# A nanobody against a monocot dirigent protein

The surface covered by this nanobody, on a dirigent protein from Liliopsida (the monocots), consists largely of loops, bordered by strands and a short stretch of helix. It mixes nonpolar side chains with polar groups and exposed backbone.

Target sequence: MAKLLLLLLLLTTTTTTMLAKQPYSFIQSQKPAPRPLQEKLTHLRFFWHDILSGPDPTAVQVAKAASTNASSSFFGLVNVIDDPLTEGPAMASKLVGRAQGFYASASQEGLGLLMAMNFAFMDGKYNGSTITILGRNAVFTAVREMPVIGGSGLFRLARGYVQAKTHNLDMTTGNAVVEYNCFVFHY

Starting nanobody: EVQLQASGGGLVQAGGSLRLSCAASGSDYIIYSRAWYRQSPGKERELVAKSGIWGPYYADSVKGRFTISNDAAKNTVDLQMNSLKPEDTAVYYCNANLVRWGSPTDQGPEVWGQGTQVTVSS

Computed backbone of the complex, before any changes:
Amino acid sequence: MAKLLLLLLLLTTTTTTMLAKQPYSFIQSQKPAPRPLQEKLTHLRFFWHDILSGPDPTAVQVAKAASTNASSSFFGLVNVIDDPLTEGPAMASKLVGRAQGFYASASQEGLGLLMAMNFAFMDGKYNGSTITILGRNAVFTAVREMPVIGGSGLFRLARGYVQAKTHNLDMTTGNAVVEYNCFVFHY
Amino acid sequence: EVQLQASGGGLVQAGGSLRLSCAASGSDYIIYSRAWYRQSPGKERELVAKSGIWGPYYADSVKGRFTISNDAAKNTVDLQMNSLKPEDTAVYYCNANLVRWGSPTDQGPEVWGQGTQVTVSS
Repeated sequence: MAKLLLLLLLLTTTTTTMLAKQPYSFIQSQKPAPRPLQEKLTHLRFFWHDILSGPDPTAVQVAKAASTNASSSFFGLVNVIDDPLTEGPAMASKLVGRAQGFYASASQEGLGLLMAMNFAFMDGKYNGSTITILGRNAVFTAVREMPVIGGSGLFRLARGYVQAKTHNLDMTTGNAVVEYNCFVFHY
Repeated sequence: EVQLQASGGGLVQAGGSLRLSCAASGSDYIIYSRAWYRQSPGKERELVAKSGIWGPYYADSVKGRFTISNDAAKNTVDLQMNSLKPEDTAVYYCNANLVRWGSPTDQGPEVWGQGTQVTVSS
């Protein structure tokens, strides 16, 4: 009776001590990864609107070099963007998200942009999820391919690519409407 | 091929105005940037104003006096020059940067128009 009770007390004491929490810790857990996740391929299509002119621009120039305006490519220009993403090419079309980030003119001898932006979705089942684009956009080529380097929410661990095709570009204002087809591998 | 034709130069009194025009002709290219340069005797050619997808730009010496604008109907880029000074006396050249839509590269040619003389007398 006494020996069994002492053994139960030792097991209870040991278990309780092992379960005591520490106040704060940098490493919370380290486990083997689960078995391989099932990938999905999601195809998203929408229209990106970059508005440089008028009373309500969606892009604002935040940086340039002293030589930028003399450059034929505006080399060194940086614009911050908050661009609507719509289901159709018209601005009045259903809003499905926003492209938020910046682009930089990063080519000395042509019109090549570094695009650094998140597509933040605001409609449907992907509301609150994002995909992240970091890529080269040679503006006047027919189709521009850029990588999806990640995502958030339902697009966590996303990879893939986008294809950008210009729908309309106003050569006097720089205002653009661009069709995006996004091919997103995620879980 | 695109060709540029500059016009509208002339003699004007200080404080007066002139309007330069640069007409583009030809096909096969999109003009994504247009500019006005000027060159005075004994000086290097300098950028005066630029219009384009990230424009406009003005040289400090002409800000508030000169206005660059596009006329889509005439396919021209115009330079409205107001409050002219004798130091604005120069040969004015128009310039364009070109690209073909769907080009496999991000590069395209640059073209220049013939100069037009602007003379501002005191």

Residues are numbered sequentially along each chain, not by an antibody scheme. All structures and changes in binding described here are predictions, not measurements. Each design applies one or two swaps to the parent, the best nanobody so far.

## Gly108→Tyr

Gly108, in the binder's CDR3, makes no steady contact with the target. The Tyr108 form is predicted to grip the target more tightly and becomes the parent. The tyrosine lies against target Gly110, Leu111 and Phe140 and hydrogen-bonds to the Leu111 backbone. It probably helps by covering nonpolar surface that glycine cannot reach.

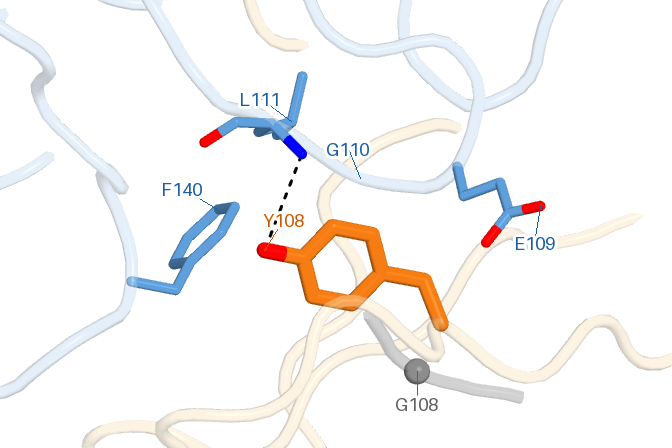
Gly108→Tyr near target Gly110, Leu111 and Phe140, with the old side chain gray, the new one orange and target residues blue. Throughout, dashed lines are the polar contacts of just the one model drawn; the text follows the consensus of the predictions, so the two can differ.

## Ile53→Tyr

Ile53 of CDR2 rests against target Met171. Following the swap, predicted binding is reduced, so the parent stands. Tyrosine reaches target Gly174 as well as Met171, but binder Tyr32 leaves target Phe74, and binder Lys50 shifts its hydrogen bond from the backbone of target Asn69 to that of Ala70. The larger ring may unsettle its neighbors.

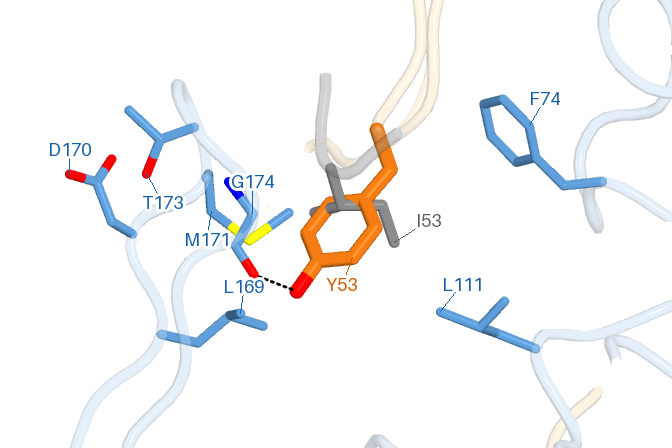
Ile53→Tyr near target Met171 and Gly174.

## Gly102→Leu

Gly102 of CDR3 forms a backbone-to-backbone hydrogen bond with target Phe140. Modelled binding with leucine here is impaired, and the swap is dropped. The hydrogen bond survives and the side chain adds contact with target Ala142, so the contacts do not explain the loss.

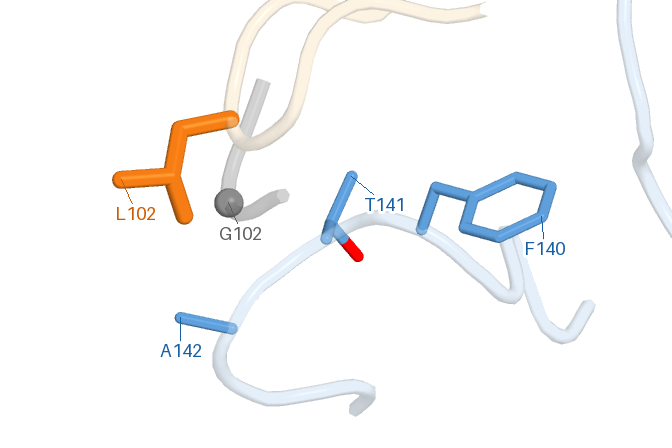
Gly102→Leu beside target Phe140, Thr141 and Ala142.

## Trp54→Thr and Arg100→Tyr

Trp54 of CDR2 sits among target Phe74, Leu77, Tyr103, Leu111 and Leu113, while Arg100 of CDR3 only grazes target Phe140. What follows from the two swaps is a predicted impairment, and neither is kept.

Thr54 retains Phe74 and Leu77, touches target Thr68 and hydrogen-bonds to Asn69, but loses the other three partners. Binder Lys50 gives up its own bond to Asn69, and Tyr100 remains peripheral. A small polar residue may cover this hydrophobic patch poorly, though the swaps cannot be judged separately.

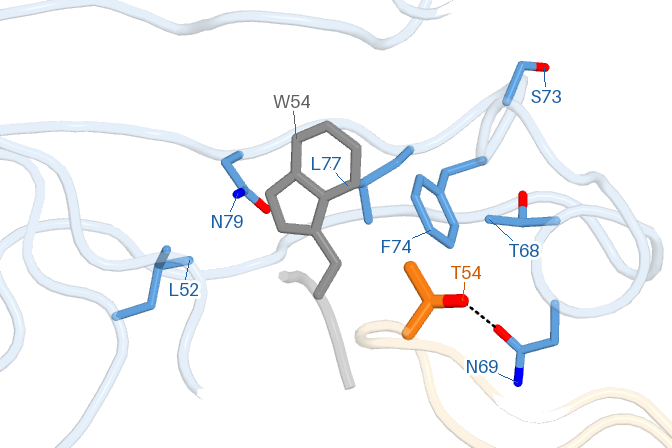
Trp54→Thr near target Thr68, Asn69, Phe74 and Leu77.

## Asp106→Tyr

In the parent, Asp106 of CDR3 only brushes target Glu109. The Tyr106 form is expected to grip about as tightly, and the parent is retained. Tyrosine leans on target Arg136 and hydrogen-bonds to it, a pairing that may gain little over contact with water.

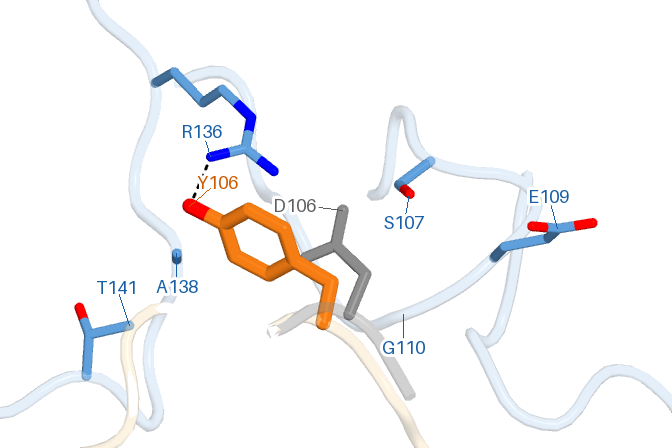
Asp106→Tyr near target Glu109 and Arg136.

## Ser33→Tyr and Ile53→Pro

Ser33 of CDR1 touches target Phe74, and Ile53 touches target Met171. Following both swaps, computed binding is reduced, and the pair is discarded. Tyr33 meets target Ser72 instead, while Pro53 exchanges Met171 for Phe74. Binder Tyr32 again loses Phe74, and Lys50 loses target Asn69. Either the added bulk or the rigid proline could be responsible.

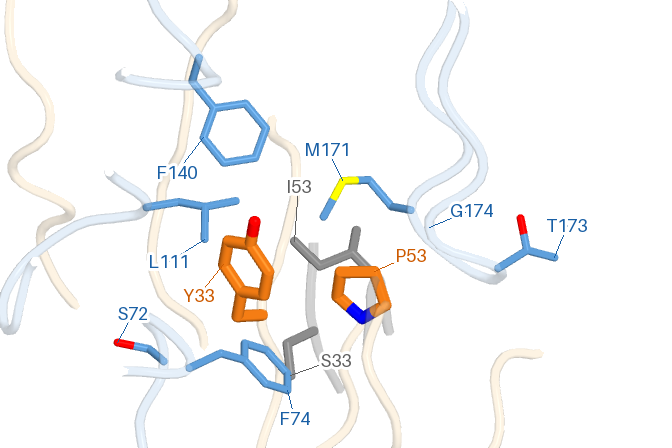
Ser33→Tyr and Ile53→Pro near target Ser72, Phe74 and Met171.

## Val99→Pro

Val99 of CDR3 lies against target Phe140. Predicted binding with proline is impaired, so valine stays. Pro99 still touches Phe140, but binder Lys50 trades its hydrogen bonds to the backbone of target Asn69 and Ser71 for one to Ala70. Proline's constraint on the loop may shift how the whole nanobody sits.

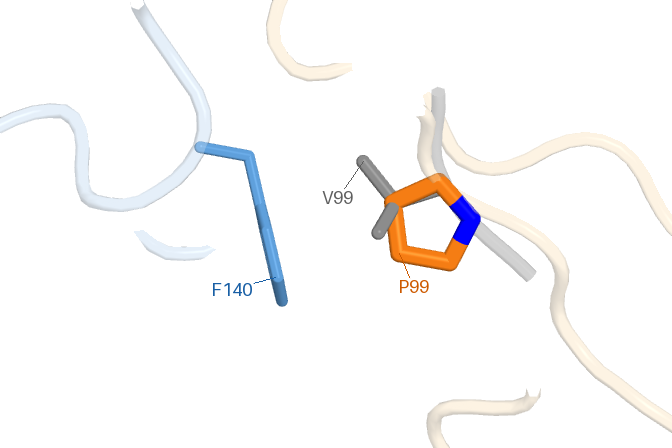
Val99→Pro beside target Phe140.

## Lys50→Ile

Lys50 of CDR2 hydrogen-bonds to the backbone of target Asn69 and Ser71 and lies against Asn69 and Phe74. The computed result of isoleucine here is an impairment, and the parent is unchanged. Ile50 keeps only Phe74, and binder Tyr32 and Asn97 both lose target Ser72. Lysine's amino group probably anchors this stretch through its backbone carbonyls, which a hydrocarbon side chain cannot do.

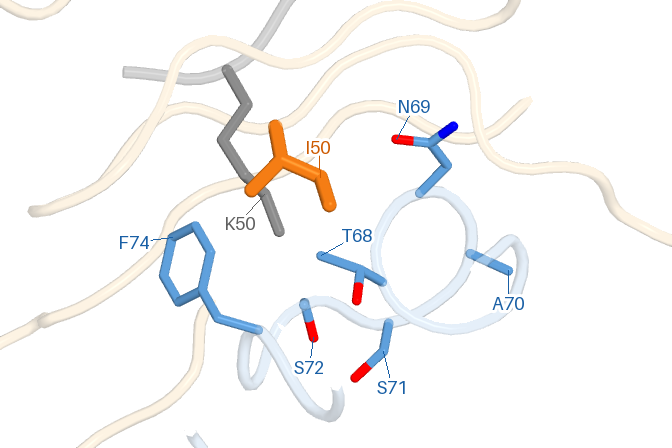
Lys50→Ile near target Asn69, Ser71, Ser72 and Phe74.

## Ile31→Lys

Ile31 of CDR1 makes only glancing contact with target Met171. The Lys31 form is predicted to grip far less tightly and is set aside. No reliable bound arrangement emerges, and so slight an original contact does not explain the loss. Isoleucine may support the loop's shape, or a positive charge may be unwelcome here.

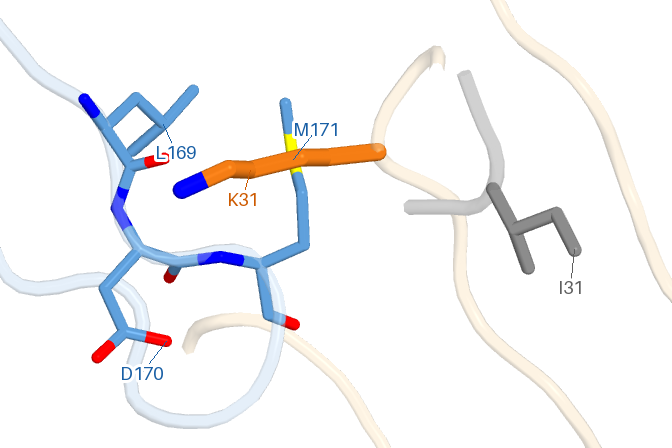
Ile31→Lys overlaid on the parent's pose, near target Leu169, Asp170 and Met171.

## Trp54→Met

Binder Trp54 spans target Phe74, Leu77, Tyr103, Leu111 and Leu113. Following its replacement by methionine, predicted binding is enhanced, and this design becomes the parent. Met54 touches only Phe74, Leu77 and Leu111, while neighboring Ile53 gains target Phe140. A slimmer side chain that remains hydrophobic may let CDR2 settle more closely.

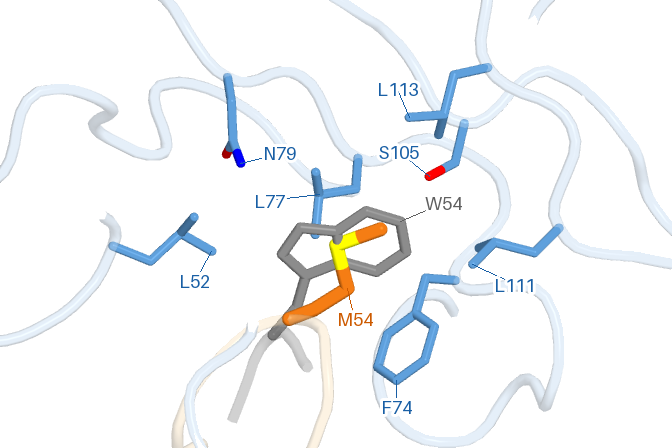
Trp54→Met among target Phe74, Leu77, Leu111 and Leu113.

## Ile53→Ser and Met54→Asp

Binder Ile53 now contacts target Leu111 and Phe140 and shares a backbone hydrogen bond with Met171. Met54 covers target Phe74, Leu77 and Leu111. Modelled binding under these swaps is severely impaired, and both are rejected. The complex cannot be placed with confidence. Losing two hydrophobic side chains and bringing a charge to a nonpolar patch is a plausible cause, although each swap's share is unknown.

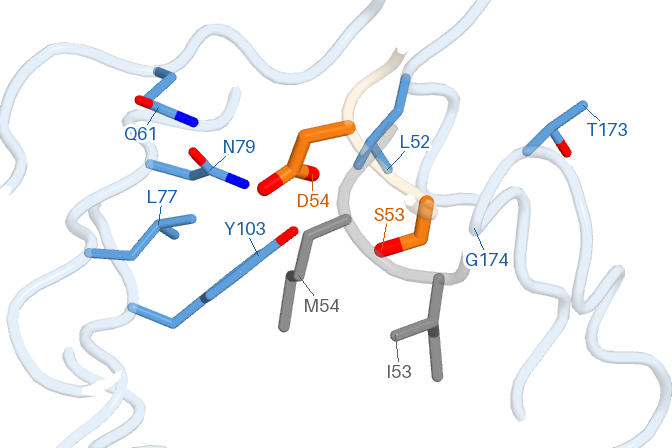
Ile53→Ser and Met54→Asp overlaid on the parent's pose, near target Leu77, Tyr103 and Gly174.

## Tyr32→Arg

Tyr32 of CDR1 contacts target Phe74 and Phe140 and hydrogen-bonds to the Ser72 backbone. What follows from arginine is a large predicted impairment, so tyrosine is kept. No dependable pose is found. Tyrosine offers a ring to two phenylalanines and a hydroxyl to the backbone, a combination that a flexible, charged side chain probably cannot match.

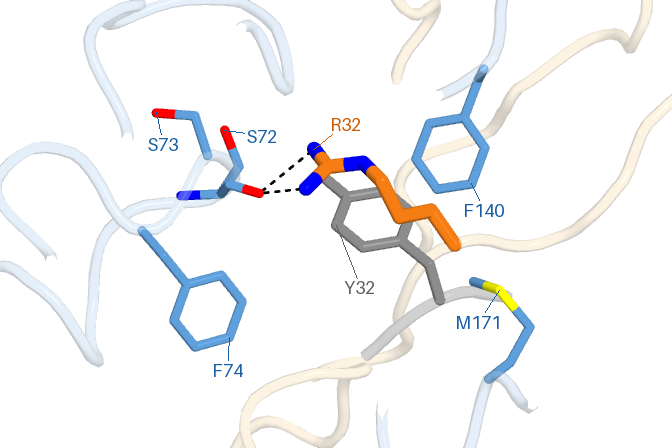
Tyr32→Arg near target Ser72, Phe74 and Phe140.

## Met54→Phe and Pro104→Asp

Binder Met54 rests on target Phe74, Leu77 and Leu111, while Pro104 of CDR3 scarcely reaches target Thr141. The doubly swapped form is predicted to grip more tightly and becomes the parent. Phe54 keeps the same three partners, Asp104 forms a salt bridge with target Arg136, and binder Tyr32 gains target Leu111. Aromatic packing, charge pairing or both could account for the gain.

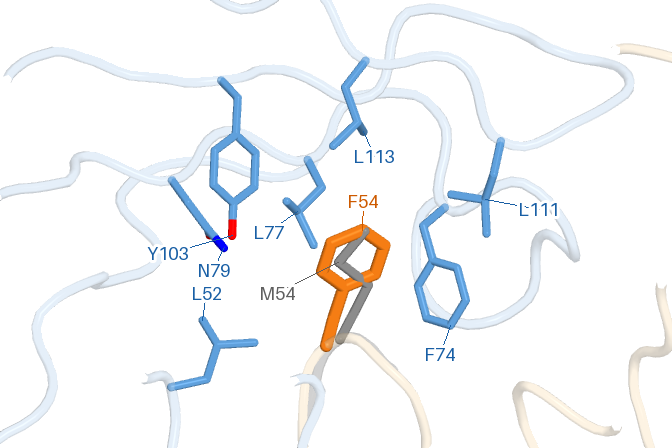
Met54→Phe among target Phe74, Leu77 and Leu111.

## Ser33→Ala

Binder Ser33 touches target Phe74. Following the swap to alanine, predicted binding is essentially unaltered, and the parent remains. Alanine makes the same contact, suggesting that the serine hydroxyl contributes little.

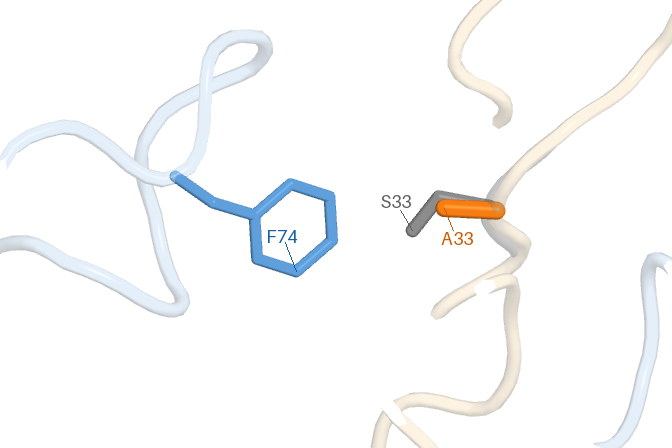
Ser33→Ala beside target Phe74.

## Ile31→Ser and Trp101→Ile

Binder Ile31 skims target Met171, and Trp101 of CDR3 lies against target Phe140 and Thr166. Computed binding under the pair is impaired, and neither swap is adopted. Ser31 still skims Met171, Ile101 keeps Phe140 but loses Thr166, and the salt bridge from binder Asp104 to target Arg136 disappears. The missing indole ring may matter, but so may the change at position 31.

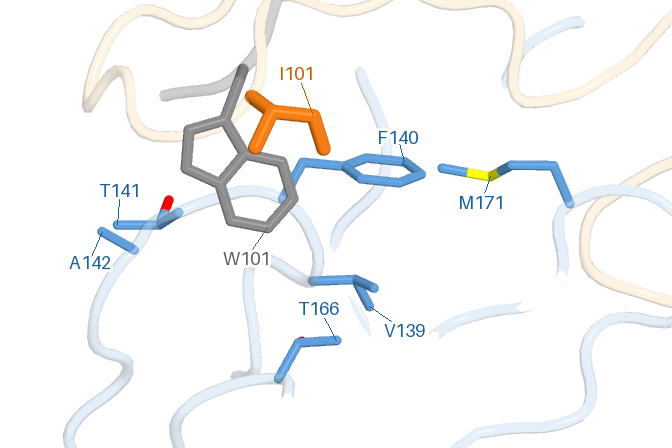
Trp101→Ile near target Phe140 and Thr166.

## Gly102→Asp

Binder Gly102 pairs its backbone with that of target Phe140. Aspartate here has no net predicted effect, and the parent is kept. Asp102 preserves the pairing, touches target Thr141 and Ala142, and hydrogen-bonds to the Ala142 backbone. These gains may be offset as binder Asp104 loses target Arg136 and Tyr108 loses its packing against Leu111.

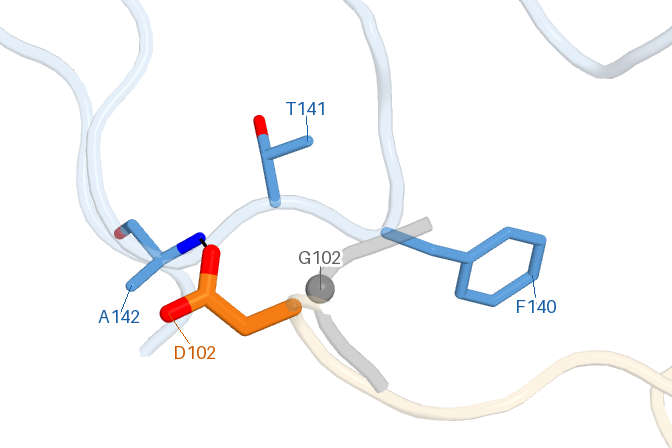
Gly102→Asp beside target Phe140, Thr141 and Ala142.

## The resulting nanobody

The best design carries Trp54→Phe (by way of methionine), Pro104→Asp and Gly108→Tyr. It is predicted to bind far better than the starting nanobody, with a confidently modelled interface.

Final sequence: EVQLQASGGGLVQAGGSLRLSCAASGSDYIIYSRAWYRQSPGKERELVAKSGIFGPYYADSVKGRFTISNDAAKNTVDLQMNSLKPEDTAVYYCNANLVRWGSDTDQYPEVWGQGTQVTVSS

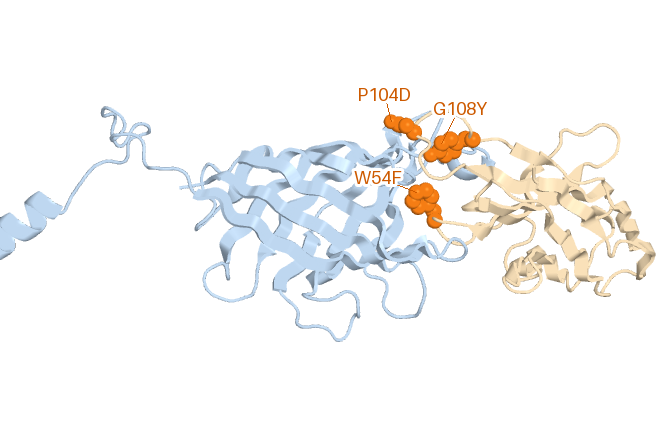
The whole final complex, with the target pale blue, the binder pale orange and side chains that differ from the start as orange spheres.

## What this target wants from a binder

The predictions favor nonpolar coverage of target Phe74, Leu77, Leu111 and Phe140. On the binder, that means tyrosines at 32 and 108, which also hydrogen-bond to target backbone, isoleucine at 53, and a hydrophobic residue smaller than tryptophan at 54, either methionine or phenylalanine. Val99 and Trp101 complete the cover of Phe140.

Around this core, the models favor Lys50 as a donor to the target backbone near Asn69, and backbone pairing between binder position 102 and target Phe140. Asp104 opposite target Arg136 is chemically well suited, though its benefit is never isolated. Alanine at 33, aspartate at 102 and tyrosine at 106 are tolerated without predicted gain.

The predictions argue most strongly against lysine at 31, arginine at 32, and polar residues at 53 and 54 together. They also disfavor isoleucine at 50, tyrosine at 53, proline at 99 and leucine at 102. An added contact is no guarantee of better predicted binding, especially when it costs an existing one.